A tyrosine on a β-strand, with isoleucines and charged side chains nearby, marks this site on the bacterial tRNA threonylcarbamoyladenosine biosynthesis protein TsaE. The binder is a 63-residue miniprotein with two helices joined by a loop. All structures here, and all verdicts on whether a change helps, hurts or preserves binding, are computed rather than measured.

Target sequence: METKYITNNPNQTKKLGEKFAKEILELKQRKTVVNQPRSCFLDGAFVIGLKGELGGGKTCFLQGFAKGLGVKEKILSPTFVVYKKFHVPCSMFHDFYHFDCYRIKDSKEISDLGFKEIISNPENIVAIEWSEKIKEVLPKNIKWISFYFIDKNSRAIDIF

Starting binder: DEELERKLSVFRFVLEEYRRRARNGEPSADDDPDGDDDSIIRRLERFIVRVKARIRERRRRRQ

A model of the two together, with the target as the first chain:
Amino acid sequence: METKYITNNPNQTKKLGEKFAKEILELKQRKTVVNQPRSCFLDGAFVIGLKGELGGGKTCFLQGFAKGLGVKEKILSPTFVVYKKFHVPCSMFHDFYHFDCYRIKDSKEISDLGFKEIISNPENIVAIEWSEKIKEVLPKNIKWISFYFIDKNSRAIDIF
Amino acid sequence: DEELERKLSVFRFVLEEYRRRARNGEPSADDDPDGDDDSIIRRLERFIVRVKARIRERRRRRQ
């Protein structure tokens, strides 16, 4: 699922997030239906680290992502409460966690919130803004999404 | 330095897409009426030169 994208407005960034969520759901469902052994993809939560400058499209992408998961609630960055949990109405995942580590100074702060338990549960899907703040406690081999400015309305998005 | 290499890869991808649009006479897809592709292409070329120079400098410092 390595790809690079150009978006030319916020609606395109949101639609890209929605498409990505649906691809994740299909990928996980396909592994279950064809009786594949549980892969490293299922050893814990599906974790996404978002990188990029403020205003680069991270939250807009996540709004589309949550919509693609079927989450009905509005998605706003939980900067002050650090995270919010949302129910996912499908059989592949149970909860979607949205973390915003912008105000985190020490990864111990995130550990005290039960982060290890959250990322160890394969029924969870976890998106983390400012994840570089807590890289010491991140799993290896997470999905990374980097957001870059091209101009006023355009962004480059790199999923790797 | 892996981060800079990925950034270079991303901006090369972006540059090639804008060059392709210009070659094919495609209209700009952004909402900015002043955003012509030739101006963006020149900016991207300058950014890529600066990123390449920074990668070379970091490699020299490690040697």

The binder's first helix lies across the target's Lys4, Ile6, Tyr148 and Asp158, its loop passes the target's Asn8, and its second helix reaches the target's Ile150. Every substitution is made in the running best binder, initially this one.

## Positions 13 and 29

Are Phe13 to His and Ala29 to Lys predicted to weaken or strengthen the association? They weaken it greatly, leaving no reliable pose. The binder's Phe13 rests on the target's Lys4, Tyr5 and Ile6, and Ala29 on the target's Asn8. A more polar ring may suit the first patch poorly, though the lysine could share the blame.

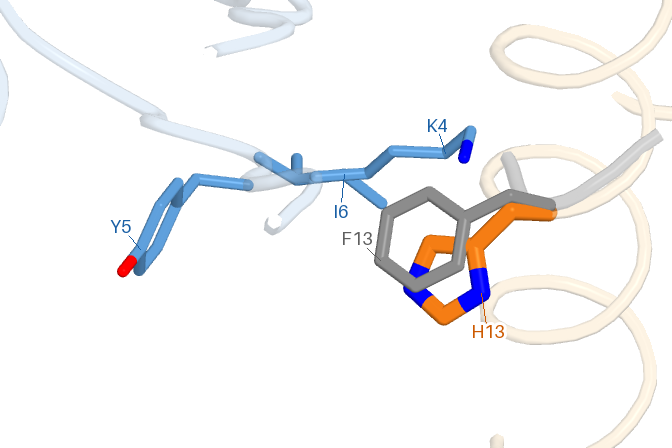
Phe13 to His, laid onto the earlier pose by the target's Lys4, Tyr5 and Ile6, with the old side chain gray, the new orange and the target blue. Dashes in these pictures mark polar contacts in a single prediction; the text counts only contacts that most of the models share.

## Positions 6, 10, 11 and 31

Are Arg6 to Lys, Val10 to Ile, Phe11 to Ala and Asp31 to Glu harmful or helpful to the modelled complex? Very harmful: the binder cannot be placed with confidence. Its Arg6 forms a salt bridge with the target's Asp158, while Val10 and Phe11 lie against the target's Tyr148. Losing the phenylalanine ring is the most drastic change, but even conservative swaps can upset a close fit.

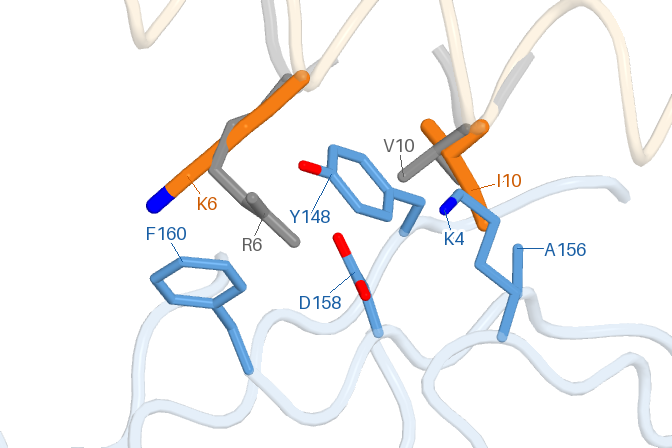
Val10 to Ile and Arg6 to Lys, with the target's Lys4, Tyr148 and Asp158.

## Positions 7, 14, 18 and 30

Judge the variant with Lys7 to His, Val14 to Ala, Tyr18 to Asp and Asp30 to Glu: does predicted binding drop? Yes, steeply, with no convincing pose. The binder's Lys7 leans on the target's Tyr148, and Val14 and Tyr18 cover the target's Ile150. Putting a carboxylate beside that greasy side chain is a plausible cost.

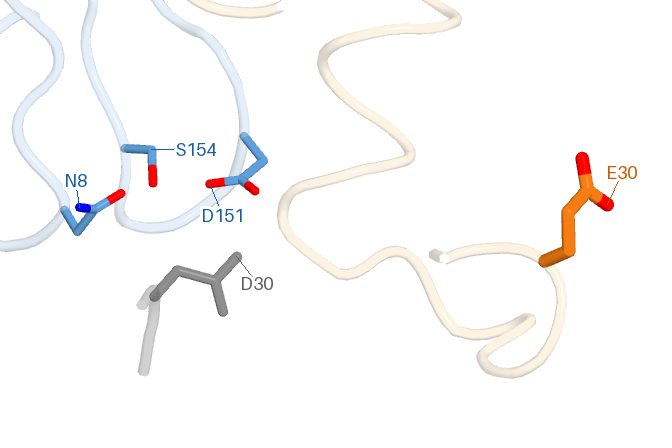
Asp30 to Glu, laid onto the earlier pose by the target's Asn8, Asp151 and Ser154.

## Positions 30 and 35

Is predicted binding worse or better with Asp30 to Glu and Gly35 to Thr? Better, and this becomes the running best. The longer Glu30 trades packing on the target's Asn8 for a hydrogen bond to its Ser154, though it remains near the like-charged Asp151. The binder's Thr35 only grazes that aspartate, but Arg43 gains a salt bridge to it. The new polar pairings may explain the improvement.

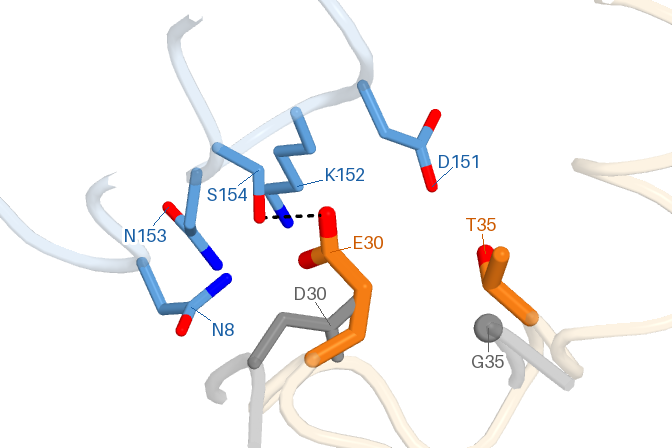
Asp30 to Glu and Gly35 to Thr, with the target's Asn8, Asp151 and Ser154.

## Positions 13 and 14

Would Phe13 to Trp and Val14 to Ala be a predicted gain or loss? Neither, so they are set aside. Trp13 covers the same target residues as phenylalanine, while the smaller Ala14 draws back from the target's Ile6 and Ile150. The binder's Tyr18 leaves Ile150 and hydrogen-bonds to the target's Asn8. Gains and losses seem to cancel.

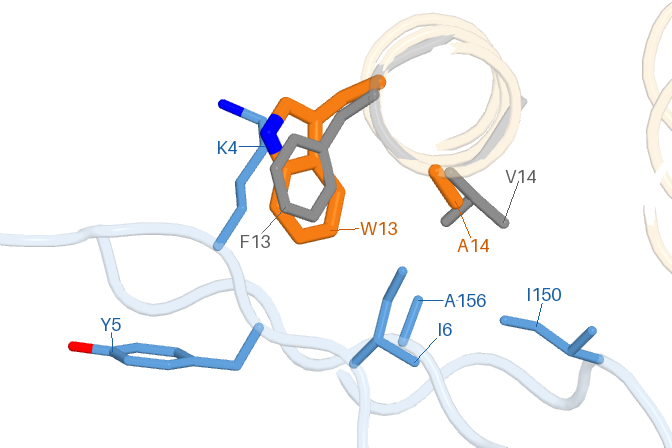
Phe13 to Trp and Val14 to Ala, with the target's Lys4, Tyr5, Ile6 and Ile150.

## Positions 10, 29, 30 and 40

Assume Val10 to Thr, Ala29 to Asn, Glu30 to Pro and Ile40 to Gln are introduced. Is binding predicted to drop? No, it rises, and the running best takes all four. Threonine, shaped like valine, keeps the packing on the target's Lys4 and Tyr148 and adds a hydrogen bond to its Asp158. The binder's Asn29 and Gln40 hydrogen-bond to the target's Ser154 and Asp151, respectively, and Pro30 removes a negative charge near Asp151. Together these apparently outweigh the loss of Glu30's hydrogen bond and Arg43's salt bridge.

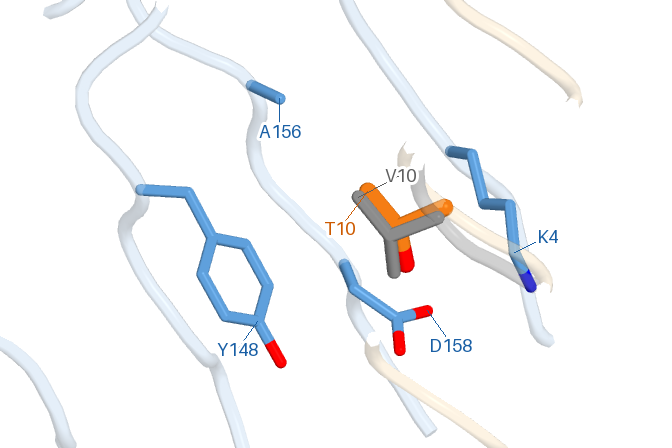
Val10 to Thr, with the target's Lys4, Tyr148 and Asp158.

## Positions 3, 13, 17 and 43

Do Glu3 to Tyr, Phe13 to His, Glu17 to Leu and Arg43 to Tyr weaken or strengthen the predicted association? They weaken it severely, and no dependable pose emerges. The binder's Glu17 sits on the target's Ile6, and Arg43 hydrogen-bonds to the backbone of the target's Ile150, a bond tyrosine may be unable to reproduce. His13 is again a suspect, but again has company.

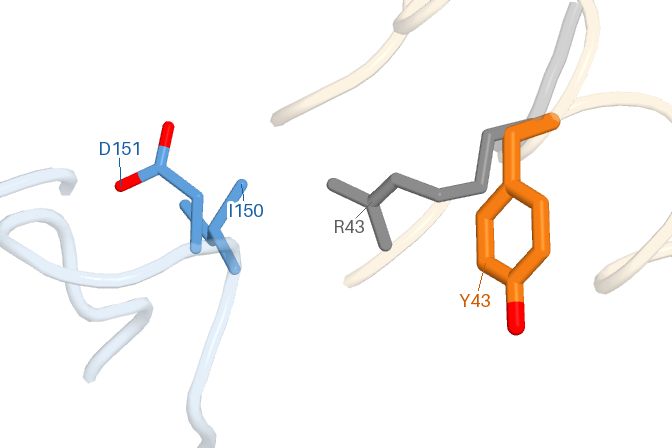
Arg43 to Tyr, laid onto the earlier pose by the target's Ile150 and Asp151.

## Positions 9, 21, 32 and 43

Are Ser9 to Arg, Arg21 to Lys, Asp32 to Ser and Arg43 to Met predicted to harm or help the complex? They harm it. The binder's Ser9 hydrogen-bonds to the target's Lys4, whereas arginine brings a like charge there. Met43 cannot donate arginine's hydrogen bond to the target's backbone and loses steady contact. Either could matter, while positions 21 and 32 are peripheral.

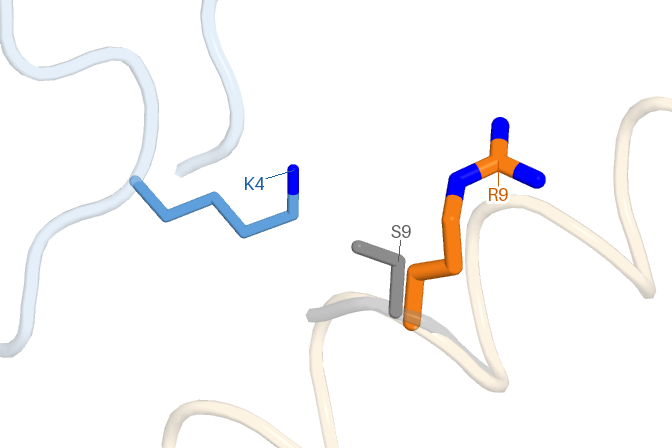
Ser9 to Arg, with the target's Lys4.

## Positions 13 and 14 in a new setting

Judge Phe13 to Trp and Val14 to Ala on the present running best: does predicted binding drop? No, it holds steady, and the pair is not adopted. Trp13 keeps phenylalanine's partners, and Ala14 retains the target's Ile6 but gives up its Ile150. The binder's Tyr18 and Asp31 gain hydrogen bonds to the target's Asn8 and Gln12, while Ser9 and Asn29 lose theirs, in what looks like an even trade.

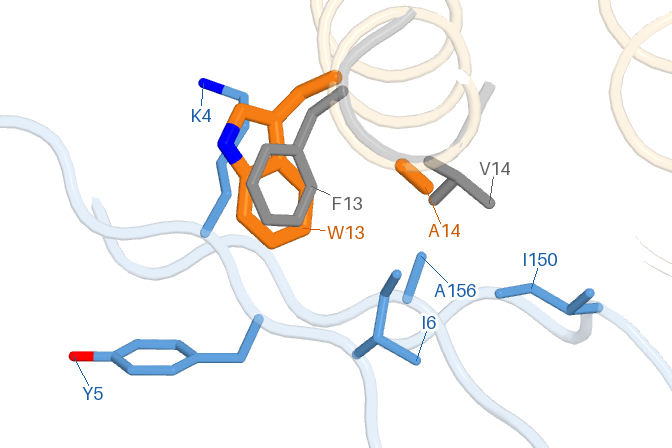
Phe13 to Trp and Val14 to Ala, with the target's Lys4, Tyr5, Ile6 and Ile150.

## Positions 13, 14, 28 and 45

Is predicted binding worse or better with Phe13 to Trp, Val14 to Ala, Ser28 to Ala and Glu45 to Gln? Better, and all four are carried forward. Trp13 and Ala14 sit as in the preceding variant, with Tyr18 again bonding to the target's Asn8. The binder's Asn29 switches from the target's Ser154 to its Gln12. The added pair seems to tip the balance, but its contacts do not say why: Ala28 only brushes Asn8, and Gln45 has no steady target partner.

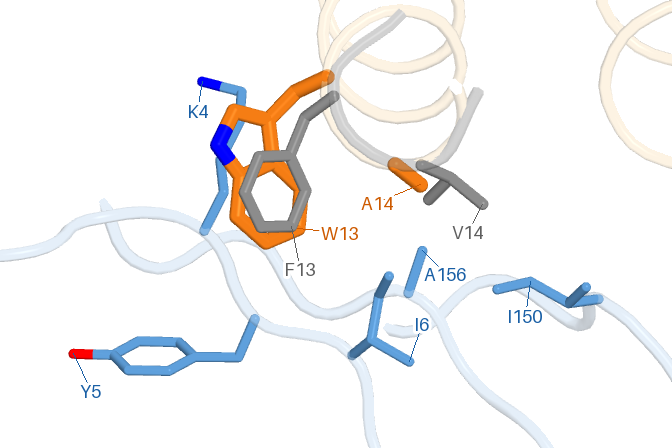
Phe13 to Trp and Val14 to Ala, with the target's Lys4, Tyr5, Ile6 and Ile150.

## Positions 9 and 58

Would Ser9 to Gly and Arg58 to Ala be a gain or a loss for predicted binding? A loss. Position 9 only skims the target's Lys4, before and after, and position 58 makes no lasting contact. Yet the binder's Tyr18 and Asn29 lose their hydrogen bonds to the target. Glycine may loosen the first helix, an indirect effect.

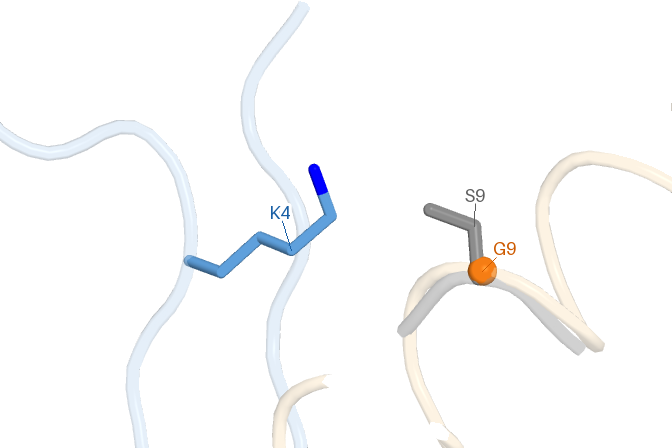
Ser9 to Gly, with the target's Lys4.

## Positions 7, 11, 18 and 43

Assume Lys7 to Arg, Phe11 to Leu, Tyr18 to Phe and Arg43 to Lys are introduced. Is binding predicted to drop? Yes, sharply, and the pose becomes uncertain. The swaps look mild, but the first two alter the binder's cover over the target's Tyr148. Phe18 lacks the hydroxyl for bonding to the target's Asn8, and Lys43 may fall short of the target's Ile150 backbone.

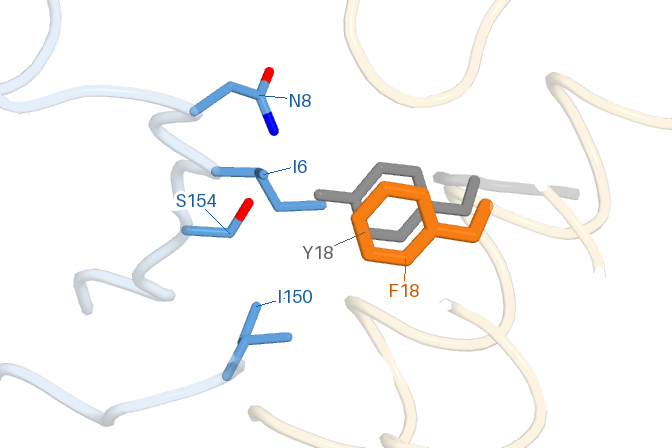
Tyr18 to Phe, with the target's Ile6, Asn8 and Ile150.

## Positions 13, 28, 40 and 47

Do Trp13 to Phe, Ala28 to Ser, Gln40 to Leu and Phe47 to Arg weaken or strengthen the modelled association? They weaken it greatly. The first two restore starting residues with the same contacts. Leu40 trades a hydrogen bond to the target's Asp151 for packing on its Ile150, and Arg47 leaves Ile150 to bond with the backbone of the target's Phe149. The binder's Tyr18 also loses its hydrogen bond. The new contacts appear to be poor compensation.

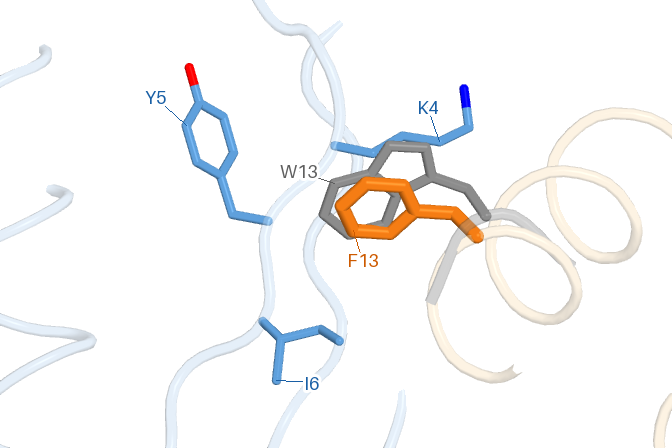
Trp13 to Phe, with the target's Lys4, Tyr5 and Ile6.

## Positions 18 and 44

Are Tyr18 to Phe and Leu44 to Ala harmful or helpful to the predicted complex? Very harmful. Phe18 packs against the target's Ile6 and Ile150 but cannot hydrogen-bond to its Asn8. Ala44 is too short to keep leucine's hold on Ile150. The missing hydroxyl, the lost packing or both could be responsible.

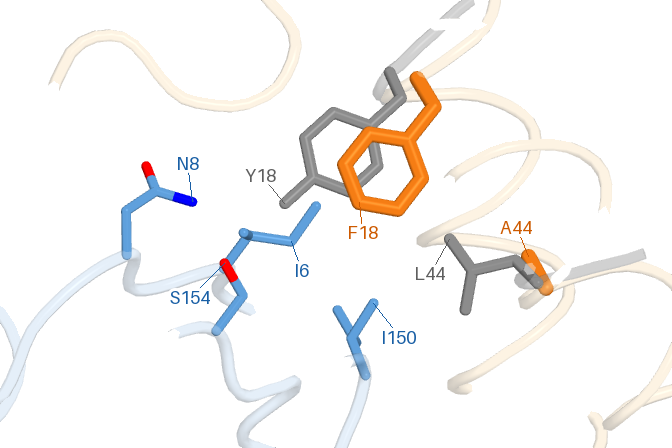
Tyr18 to Phe and Leu44 to Ala, with the target's Ile6, Asn8 and Ile150.

## Positions 6, 13, 21 and 47

Judge Arg6 to Tyr, Trp13 to Arg, Arg21 to Ala and Phe47 to Glu: does predicted binding drop? Yes, heavily, with no credible pose. Tyr6 cannot form arginine's salt bridge with the target's Asp158. Charges also replace the rings that cover the target's Ile6 and Ile150, probably a poor match for those nonpolar surfaces.

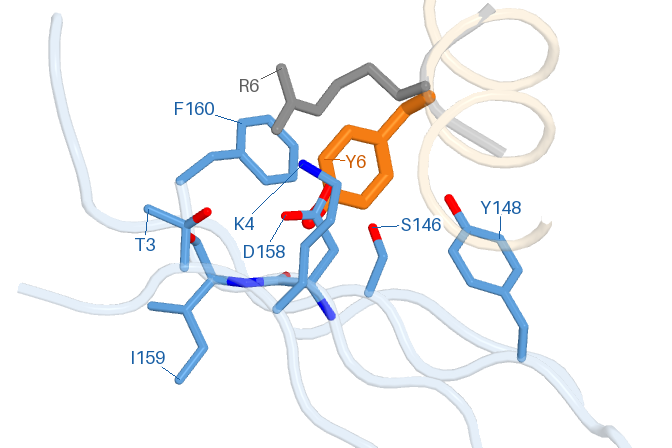
Arg6 to Tyr, laid onto the earlier pose by the target's Lys4, Asp158 and Phe160.

## Positions 31, 34, 43 and 62

Is predicted binding worse or better with Asp31 to Phe, Asp34 to Gly, Arg43 to Ile and Arg62 to Ala? Worse. Phe31 merely rests on the target's Asn9 and Gln12, where aspartate makes hydrogen bonds. Ile43 still touches the target's Ile150 but loses the bond to its backbone. Positions 34 and 62 have no steady target contact, so the lost hydrogen bonds are the likelier cause.

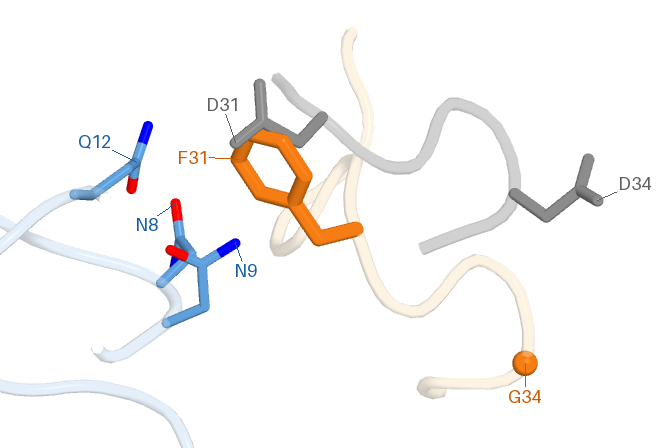
Asp31 to Phe and Asp34 to Gly, with the target's Asn8, Asn9 and Gln12.

## Positions 6, 11, 30 and 31

Would Arg6 to Glu, Phe11 to Arg, Pro30 to Ile and Asp31 to Thr be a predicted gain or loss? A large loss, with no trustworthy placement. Glu6 would face the target's Asp158 with a like charge instead of a salt bridge. The variant also removes the ring against the target's Tyr148 and the carboxylate bonded to its Asn9 and Gln12, so no single cause stands out.

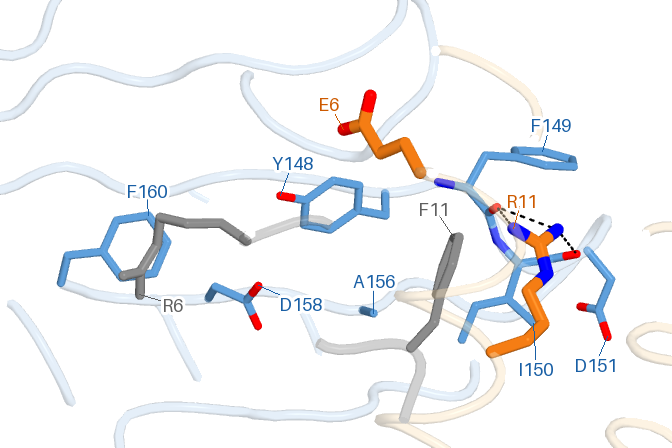
Phe11 to Arg and Arg6 to Glu, with the target's Tyr148, Asp158 and Phe160.

## What the target wants

The best design overall is the one made by Phe13 to Trp, Val14 to Ala, Ser28 to Ala and Glu45 to Gln, which also inherits Thr10, Asn29, Pro30, Thr35 and Gln40. It is predicted to bind far better than the start, with a confidently modelled interface.

Final binder: DEELERKLSTFRWALEEYRRRARNGEPANPDDPDTDDDSQIRRLQRFIVRVKARIRERRRRRQ

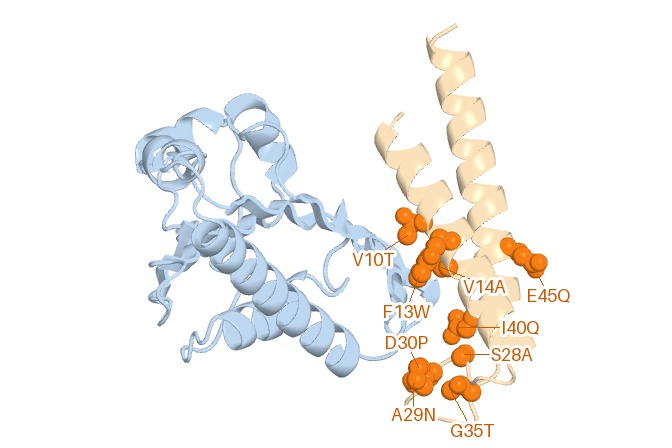
The final complex, with the target pale blue, the binder pale orange and side chains that differ from the start as orange spheres.

The predictions favor nonpolar packing edged with hydrogen bonds, although grouped substitutions leave each position's share uncertain. On the first helix, they favor Arg6 for the target's Asp158, and a compact Thr10 that both packs and bonds to that aspartate. Lys7 and Phe11 cover the target's Tyr148. Position 13 suits a large hydrophobic ring over the target's Lys4, Tyr5 and Ile6, with a small residue at 14, and Tyr18 offers a hydroxyl to the target's Asn8.

In the loop, the predictions favor polar Asn29 and Asp31 facing the target's Asn8, Asn9 and Gln12. On the second helix, they favor Gln40 for the target's Asp151, Arg43 for the backbone of its Ile150, and hydrophobic Leu44 and Phe47 against that isoleucine's side chain.

They argue against replacing Arg6 or Arg43, shrinking the binder's Phe11 or Leu44, removing Tyr18's hydroxyl, putting glycine in the first helix, and placing charges on the nonpolar patches or beside like charges.